User: The target is the Activator of Hsp90 ATPase homologue 1/2-like C-terminal domain-containing protein from Bacteroidota.

Target sequence: MEFTLKTTLNAQAKDIYNAWISSEGHTKMTGGKATASNKIGGSFTAWNGYIQGENLVLEQDKRIVQSWRTSQFESHEEDSQVEVLLVEKGDSTELTLIHSKVPESGEHYIKGWDEHYFQPMKKYFTKN

Starting minibinder sequence: VSKEEEELKIKLLNIALDYADSKEGGEKKAEAAPSARFRYVDGIATLSFRVDDVEVEVRIKSR

Predicted complex (target, then binder):
Amino acid sequence: MEFTLKTTLNAQAKDIYNAWISSEGHTKMTGGKATASNKIGGSFTAWNGYIQGENLVLEQDKRIVQSWRTSQFESHEEDSQVEVLLVEKGDSTELTLIHSKVPESGEHYIKGWDEHYFQPMKKYFTKN
Amino acid sequence: VSKEEEELKIKLLNIALDYADSKEGGEKKAEAAPSARFRYVDGIATLSFRVDDVEVEVRIKSR
């Protein structure tokens, strides 16, 4: 299974990109503890270790590709892949998230991305 | 329309409804599966829809 989610954030692409790949930024924008690397091949965790993976592609301020699995993946299941694309649209950024190689049991990740990422991120990047 | 295509369409519609229903936790829910569009091409079923401001496309390959 593969799915694509698209939403708009009131932030510049550089701020979203830098938050995604940093331990502190990812933690603050989601509210779940994360550890991150800004290096290709570097490991990350998110949501208190529920999510883990590695950086596969890093294109500054434009594109992040990571391997991705949760504690719900069985040991024989290969990692899924998450691709984050950032395109600035004036004062905001269009974020496209492509989640591929998703196991059949992973249908709930669709609503999980909105609940645990997009909604907290919209609040975090909405500065008053 | 084949049985396989119908089964995949139902599966995708259920994914869309599950996501839309998750937003219903004590809130509005008058137009469920808004403007959902289904395609079946070369054994790949695709459903496109929106929940709030999130545009969604889900693809499942037939067995």

Expert: Every structure and binding outcome discussed here comes from computation, not from experiment.

User: What happens if we change the binder's isoleucine 15 to tyrosine, tyrosine 19 to histidine, valine 54 to leucine and glutamate 55 to histidine?

Expert: Predicted affinity decreases sharply. In the binder's first helix, Tyr15 adds contact with target Met1, but His19 loses the tyrosine's packing and hydrogen bond with target Asp114. In the third strand, Leu54 trades target Leu5 for Asp114, while His55 preserves backbone pairing with target Lys6. The binder also loses Asp18's salt bridge to target Lys111 and Asp53's hydrogen bond to target Thr7. No single substitution can be blamed.

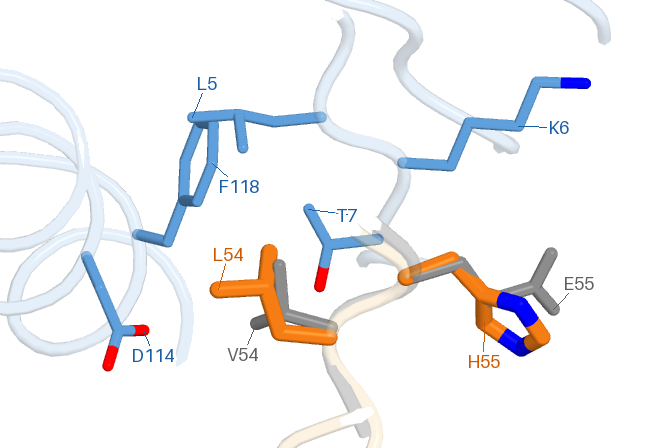
Valine 54 to leucine and glutamate 55 to histidine near target Leu5, Lys6, Asp114 and Phe118, with old side chains gray, new ones orange and target residues blue. Each close-up shows one of several predicted models, with close polar atoms joined by dashes; only those that persist from model to model count as bonds in the text.

User: What about valine 51 to alanine?

Expert: This is expected to hurt badly, although neither residue, in the binder's second strand, holds on to the target. Nearby Asp53 now bonds to target Thr7 through backbone instead of side chain. Perhaps valine supports the fold beside that loop.

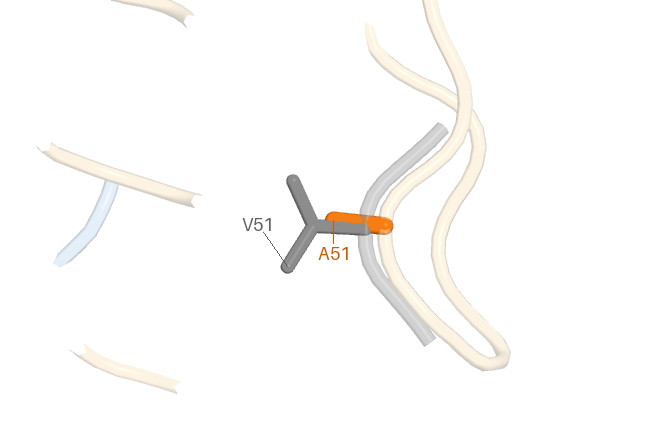
Valine 51 to alanine, with no target residue close enough to draw.

User: And glutamate 57 to asparagine?

Expert: Predicted affinity decreases. Both residues pair with target Thr4 through the backbone, so the contacts do not explain it. Asparagine's low preference for strands may contribute.

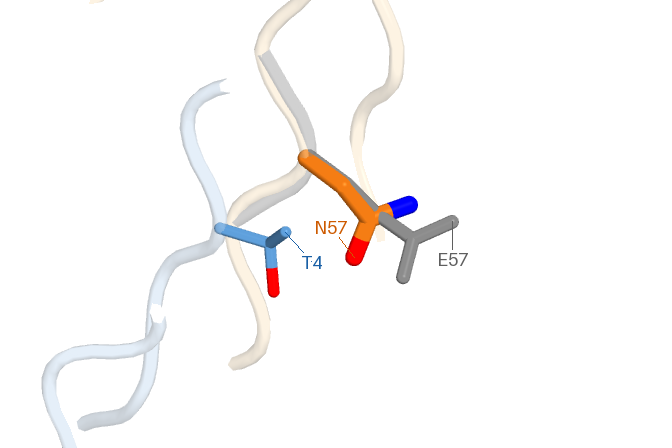
Glutamate 57 to asparagine beside target Thr4.

User: How does a variant with lysine 11 to arginine, alanine 16 to methionine, tyrosine 19 to phenylalanine and arginine 63 to glutamine fare?

Expert: Predicted affinity increases, making this the current lead. Lys11 formed a salt bridge with target Glu107, whereas arginine's broad charged tip spans Glu104 too. Phe19 gives up the hydrogen bond but still rests against target Ile110, Lys111 and Asp114. Met16 makes no lasting target contact, and the terminal Gln63 only grazes Glu104, as arginine did. Binder Ser22 gains contact with Lys111, while Val54 loses target Leu5. Arg11 plausibly contributes, but its effect is not isolated.

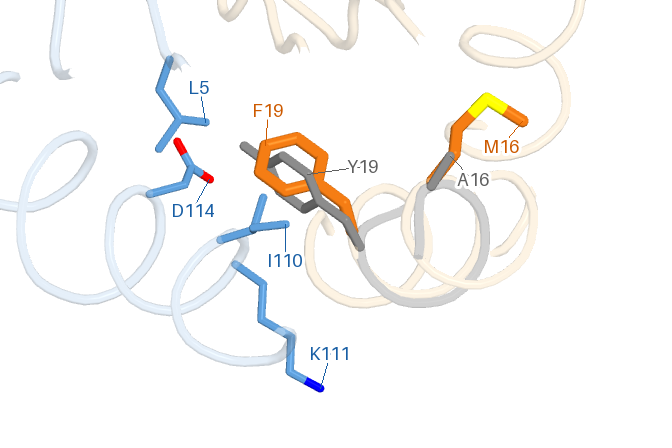
Tyrosine 19 to phenylalanine and alanine 16 to methionine, with target Leu5, Ile110, Lys111 and Asp114.

User: On that lead, what does asparagine 14 to arginine do?

Expert: Predicted affinity is essentially unchanged. Neither side chain at this first-helix position engages the target, so the lead stands.

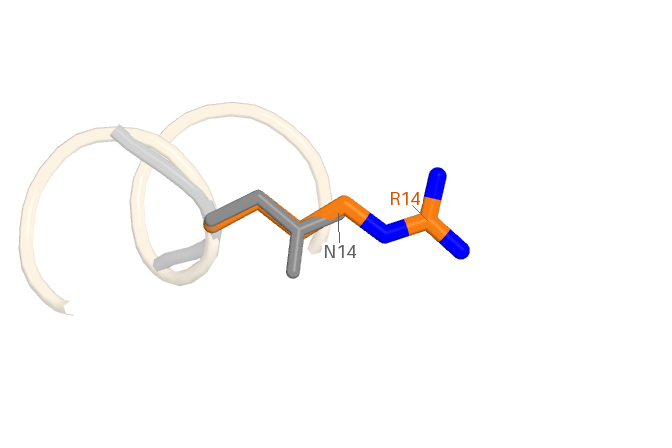
Asparagine 14 to arginine, with no target residue in drawing range.

User: And isoleucine 10 to arginine?

Expert: It makes little predicted difference. Although next to Arg11 in the helix, neither residue settles against the target.

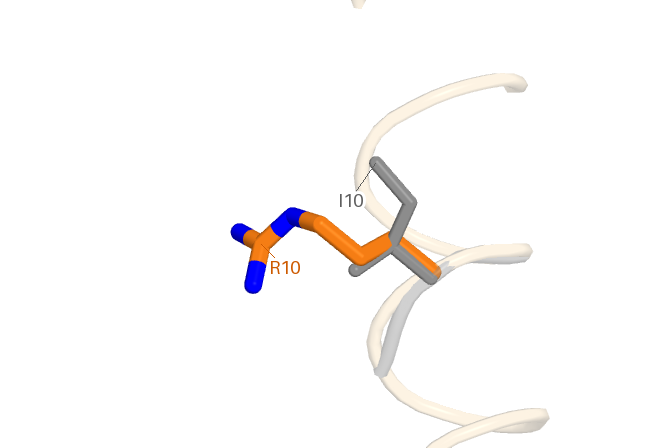
Isoleucine 10 to arginine, with no target residue near enough to show.

User: Suppose we combine arginine 11 to glutamate, phenylalanine 19 to leucine, glutamate 55 to arginine and glutamate 57 to histidine?

Expert: Predicted affinity decreases steeply. Glu11 replaces the salt bridges with a negative charge beside target Glu107, and Leu19 no longer reaches target Ile110. Arg55 gains a salt bridge to target Glu94 but brings positive charge near target Lys6. Backbone pairing persists at Arg55 and His57, while binder Asp53 loses a hydrogen bond to target Thr7. Repulsion and poorer packing may both contribute.

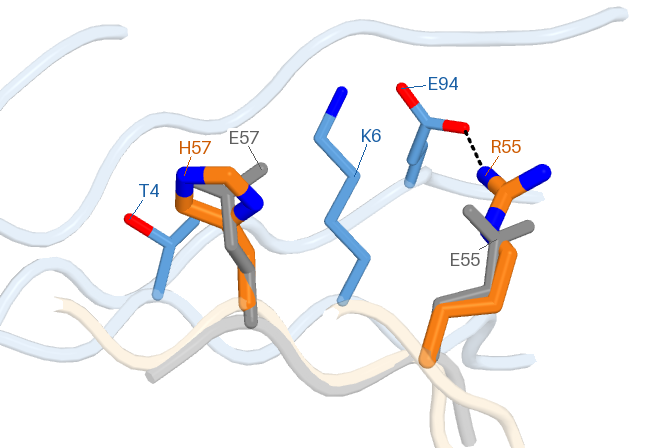
Glutamate 55 to arginine and glutamate 57 to histidine, with target Thr4, Lys6 and Glu94.

User: What about glutamate 55 to aspartate alone?

Expert: The prediction holds level. The shorter side chain stops leaning on target Lys6 but retains the negative charge and backbone bond, suggesting that this packing is dispensable. The lead keeps glutamate.

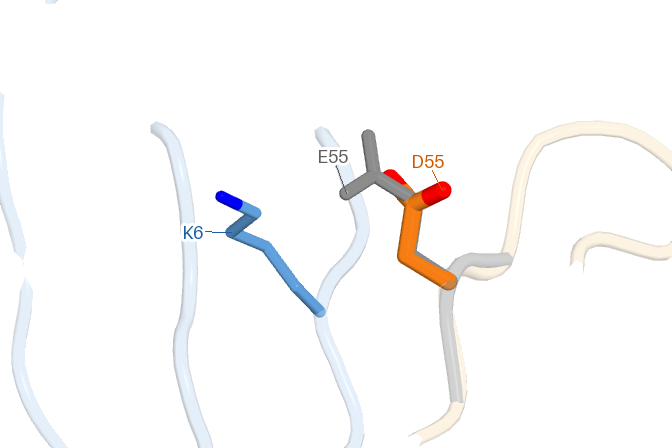
Glutamate 55 to aspartate beside target Lys6.

User: What comes of arginine 11 to isoleucine, phenylalanine 19 to tryptophan, valine 54 to alanine and glutamate 55 to aspartate?

Expert: Together they are expected to hurt greatly. Ile11 loses hold of the target's glutamates, and Ala54 leaves target Phe118, only brushing Lys6. Binder Asp53 again loses a hydrogen bond to target Thr7. Trp19 keeps phenylalanine's partners and Asp55 was tolerated alone, so positions 11 and 54 are the likelier causes.

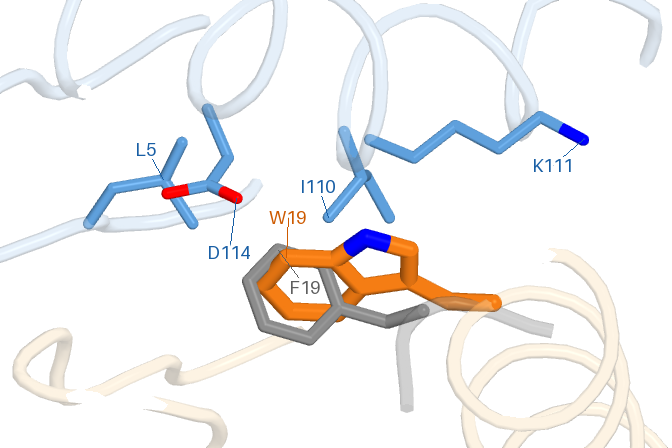
Phenylalanine 19 to tryptophan, with target Leu5, Ile110, Lys111 and Asp114.

User: How about valine 54 to lysine?

Expert: Predicted affinity decreases. Lys54 still touches target Phe118 and forms a salt bridge with target Asp114, but binder Lys23 loses its own bridge to that aspartate. On target Lys111, binder Ser22 loses contact while Asp18 gains a backbone hydrogen bond. The new lysine seems to displace an existing charge pair, and compact valine probably fits better here.

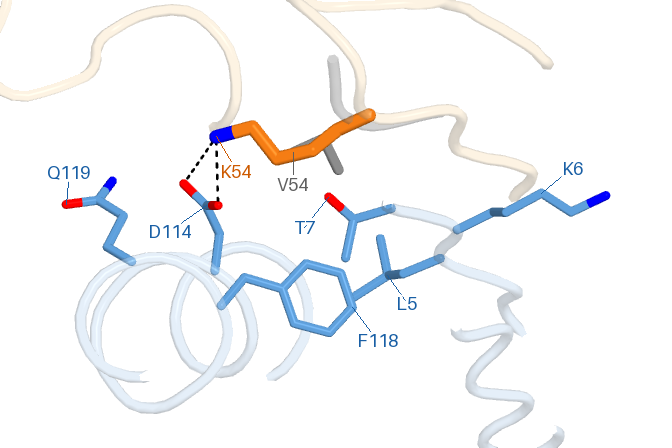
Valine 54 to lysine, with target residues including Leu5, Asp114 and Phe118.

User: And glutamate 57 to arginine?

Expert: Predicted affinity stays about the same. Backbone pairing with target Thr4 survives, though binder Val56 loses contact with target Leu5. Since either charge works here, asparagine's drawback is more likely shape or strand preference.

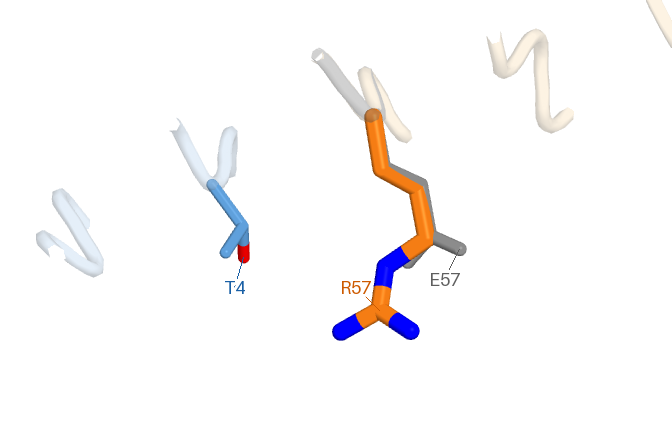
Glutamate 57 to arginine beside target Thr4.

User: What does proline 34 to arginine do?

Expert: It is expected to help, and this variant becomes the current lead. Neither residue, in the binder's second helix, has a lasting target contact. Elsewhere, binder Gln63 settles against target Glu104 and Val56 leaves target Leu5. The benefit may be indirect, perhaps from relaxing proline's backbone constraint, but the contacts do not establish a cause.

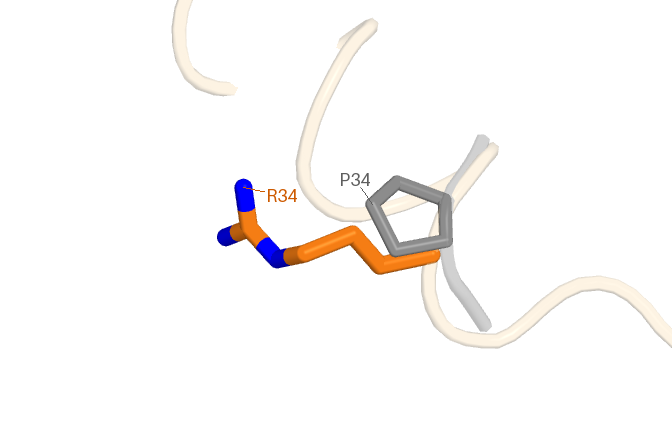
Proline 34 to arginine, with no target residue close enough to draw.

User: With Arg34 in place, what about asparagine 14 to arginine?

Expert: Again, predicted affinity hardly moves. Arg14 finds no stable partner, and binder Gln63 slips off target Glu104 without evident cost.

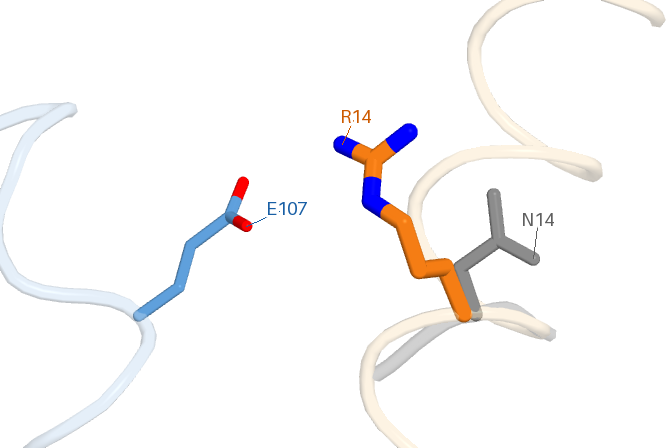
Asparagine 14 to arginine, with target Glu107.

User: And leucine 17 to arginine?

Expert: It is expected to be neutral. This first-helix position stays out of the interface with either side chain.

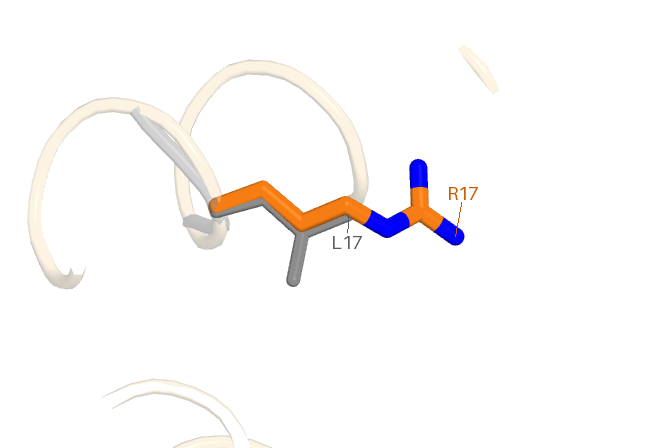
Leucine 17 to arginine, with no target residue in drawing range.

User: How does isoleucine 60 to leucine compare?

Expert: Predicted affinity matches the current lead closely. Both hydrophobic side chains lie against target Met1 from the third strand, so their branching seems unimportant. Isoleucine stays.

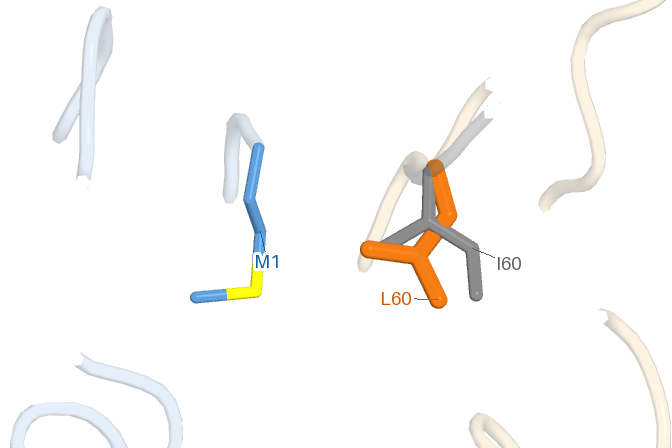
Isoleucine 60 to leucine beside target Met1.

User: What about glycine 25 to threonine?

Expert: That substitution is expected to hurt. Neither residue engages the target from this loop after the first helix. Glycine may allow a turn that branched threonine strains.

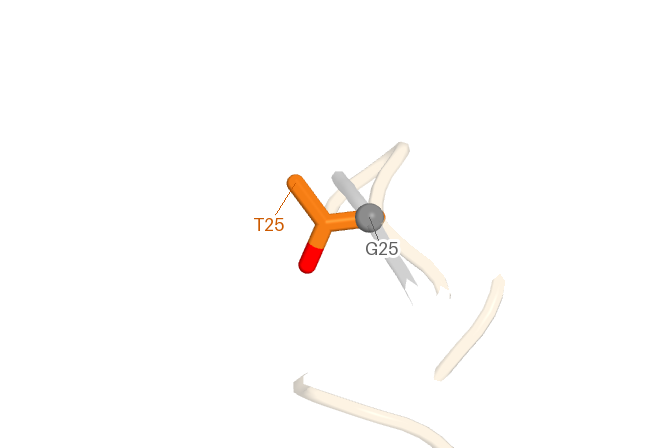
Glycine 25 to threonine, with no target residue near enough to show.

User: What if we change lysine 3 to proline, glutamate 7 to arginine, aspartate 52 to alanine and isoleucine 60 to leucine?

Expert: There is no clear predicted change. Positions 3 and 7 in the first helix and 52 in a loop remain off the interface, and Leu60 keeps target Met1. Binder Asp53 trades a hydrogen bond with target Thr7 for one with Gln119, rests against Lys122 and approaches the like-charged Asp114. Binder Gln63 leaves target Glu104. These shifts may offset each other, and none of the substitutions is kept.

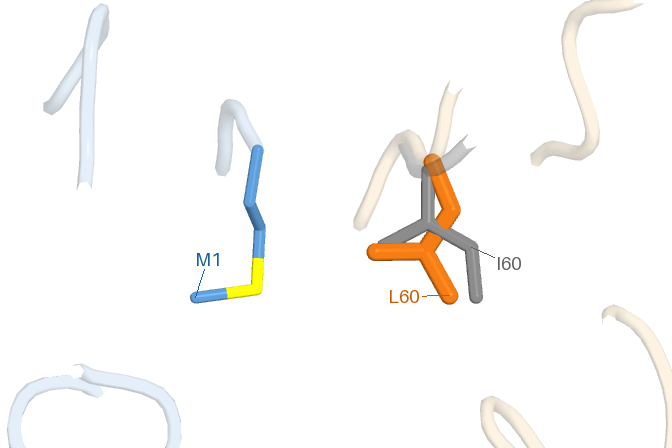
Isoleucine 60 to leucine, with target Met1.

User: What about arginine 11 to histidine, phenylalanine 19 to leucine, aspartate 53 to proline and valine 58 to lysine?

Expert: Predicted affinity decreases heavily, and the binder cannot be placed reliably, so its new contacts are unknown. In the lead, Arg11 and Phe19 engage the target's helix, Asp53 holds target Thr7 and Lys122, and Val58 nestles against target Met1, Phe3 and Ile110. Proline cannot form that salt bridge, and lysine would bring charge into a hydrophobic patch, but the causes cannot be separated.

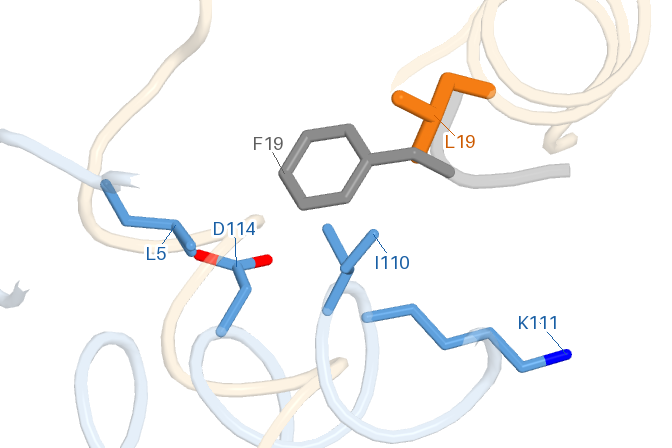
Phenylalanine 19 to leucine, with the variant laid onto the earlier design's pose beside target Leu5, Ile110, Lys111 and Asp114.

User: And arginine 11 to phenylalanine, lysine 23 to leucine, arginine 59 to asparagine and glutamine 63 to glutamate?

Expert: A large decrease in affinity is predicted. Phe11 touches target Glu107 but cannot form salt bridges, Leu23 loses the bridge to target Asp114, and Asn59 keeps only backbone pairing with target Glu2. Glu63 merely skims target Glu104, while binder Val56 regains target Leu5. Removing positive partners for these acidic residues probably accounts for much of the loss.

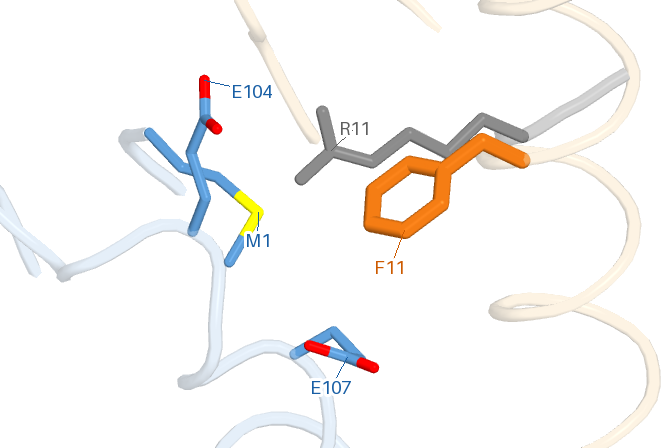
Arginine 11 to phenylalanine, with target Met1, Glu104 and Glu107.

User: Which design comes out best overall?

Expert: The current lead, with predicted affinity far above the start and a confidently modelled interface. It carries lysine 11 to arginine, alanine 16 to methionine, tyrosine 19 to phenylalanine, proline 34 to arginine and arginine 63 to glutamine.

Final sequence: VSKEEEELKIRLLNIMLDFADSKEGGEKKAEAARSARFRYVDGIATLSFRVDDVEVEVRIKSQ

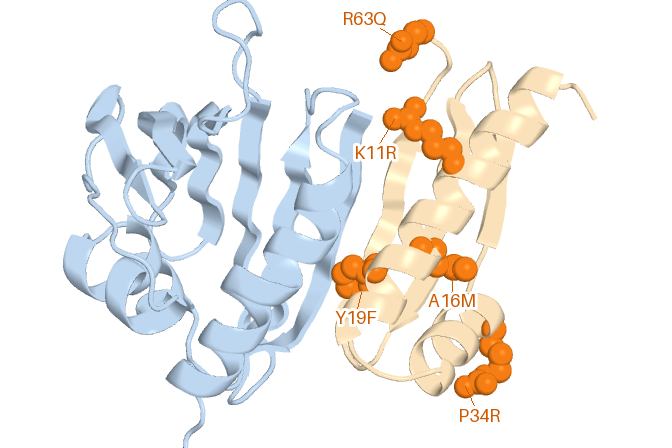
The whole final complex, with the target pale blue, the binder pale orange and side chains that differ from the start as orange spheres.

User: So what does this target want from a binder?

Expert: The predictions favor a strand whose backbone, at binder positions 55, 57 and 59, pairs with target Lys6, Thr4 and Glu2. Position 55 accepts either acidic residue, and 57 accepts glutamate or arginine. The intervening side chains are hydrophobic: Val54 against target Phe118, Val58 against Met1, Phe3 and Ile110, and isoleucine or leucine at 60 against Met1.

They also favor a helix that lays Ile15 against target Glu107 and the aromatic Phe19 across target Ile110, Lys111 and Asp114. Complementary charges surround this core. Binder Arg11 meets target Glu104 and Glu107, Asp18 meets Lys111, Lys23 meets Asp114, Asp53 meets Lys122, and Arg59 meets Glu2. Support for these individual side chains comes mostly from contacts and combined substitutions.

The predictions argue against removing those salt bridges, and against lysine at 54 or asparagine at 57. Away from the interface, they favor keeping Val51 and Gly25 and having arginine rather than proline at 34, while arginine at 10, 14 or 17 adds no expected benefit.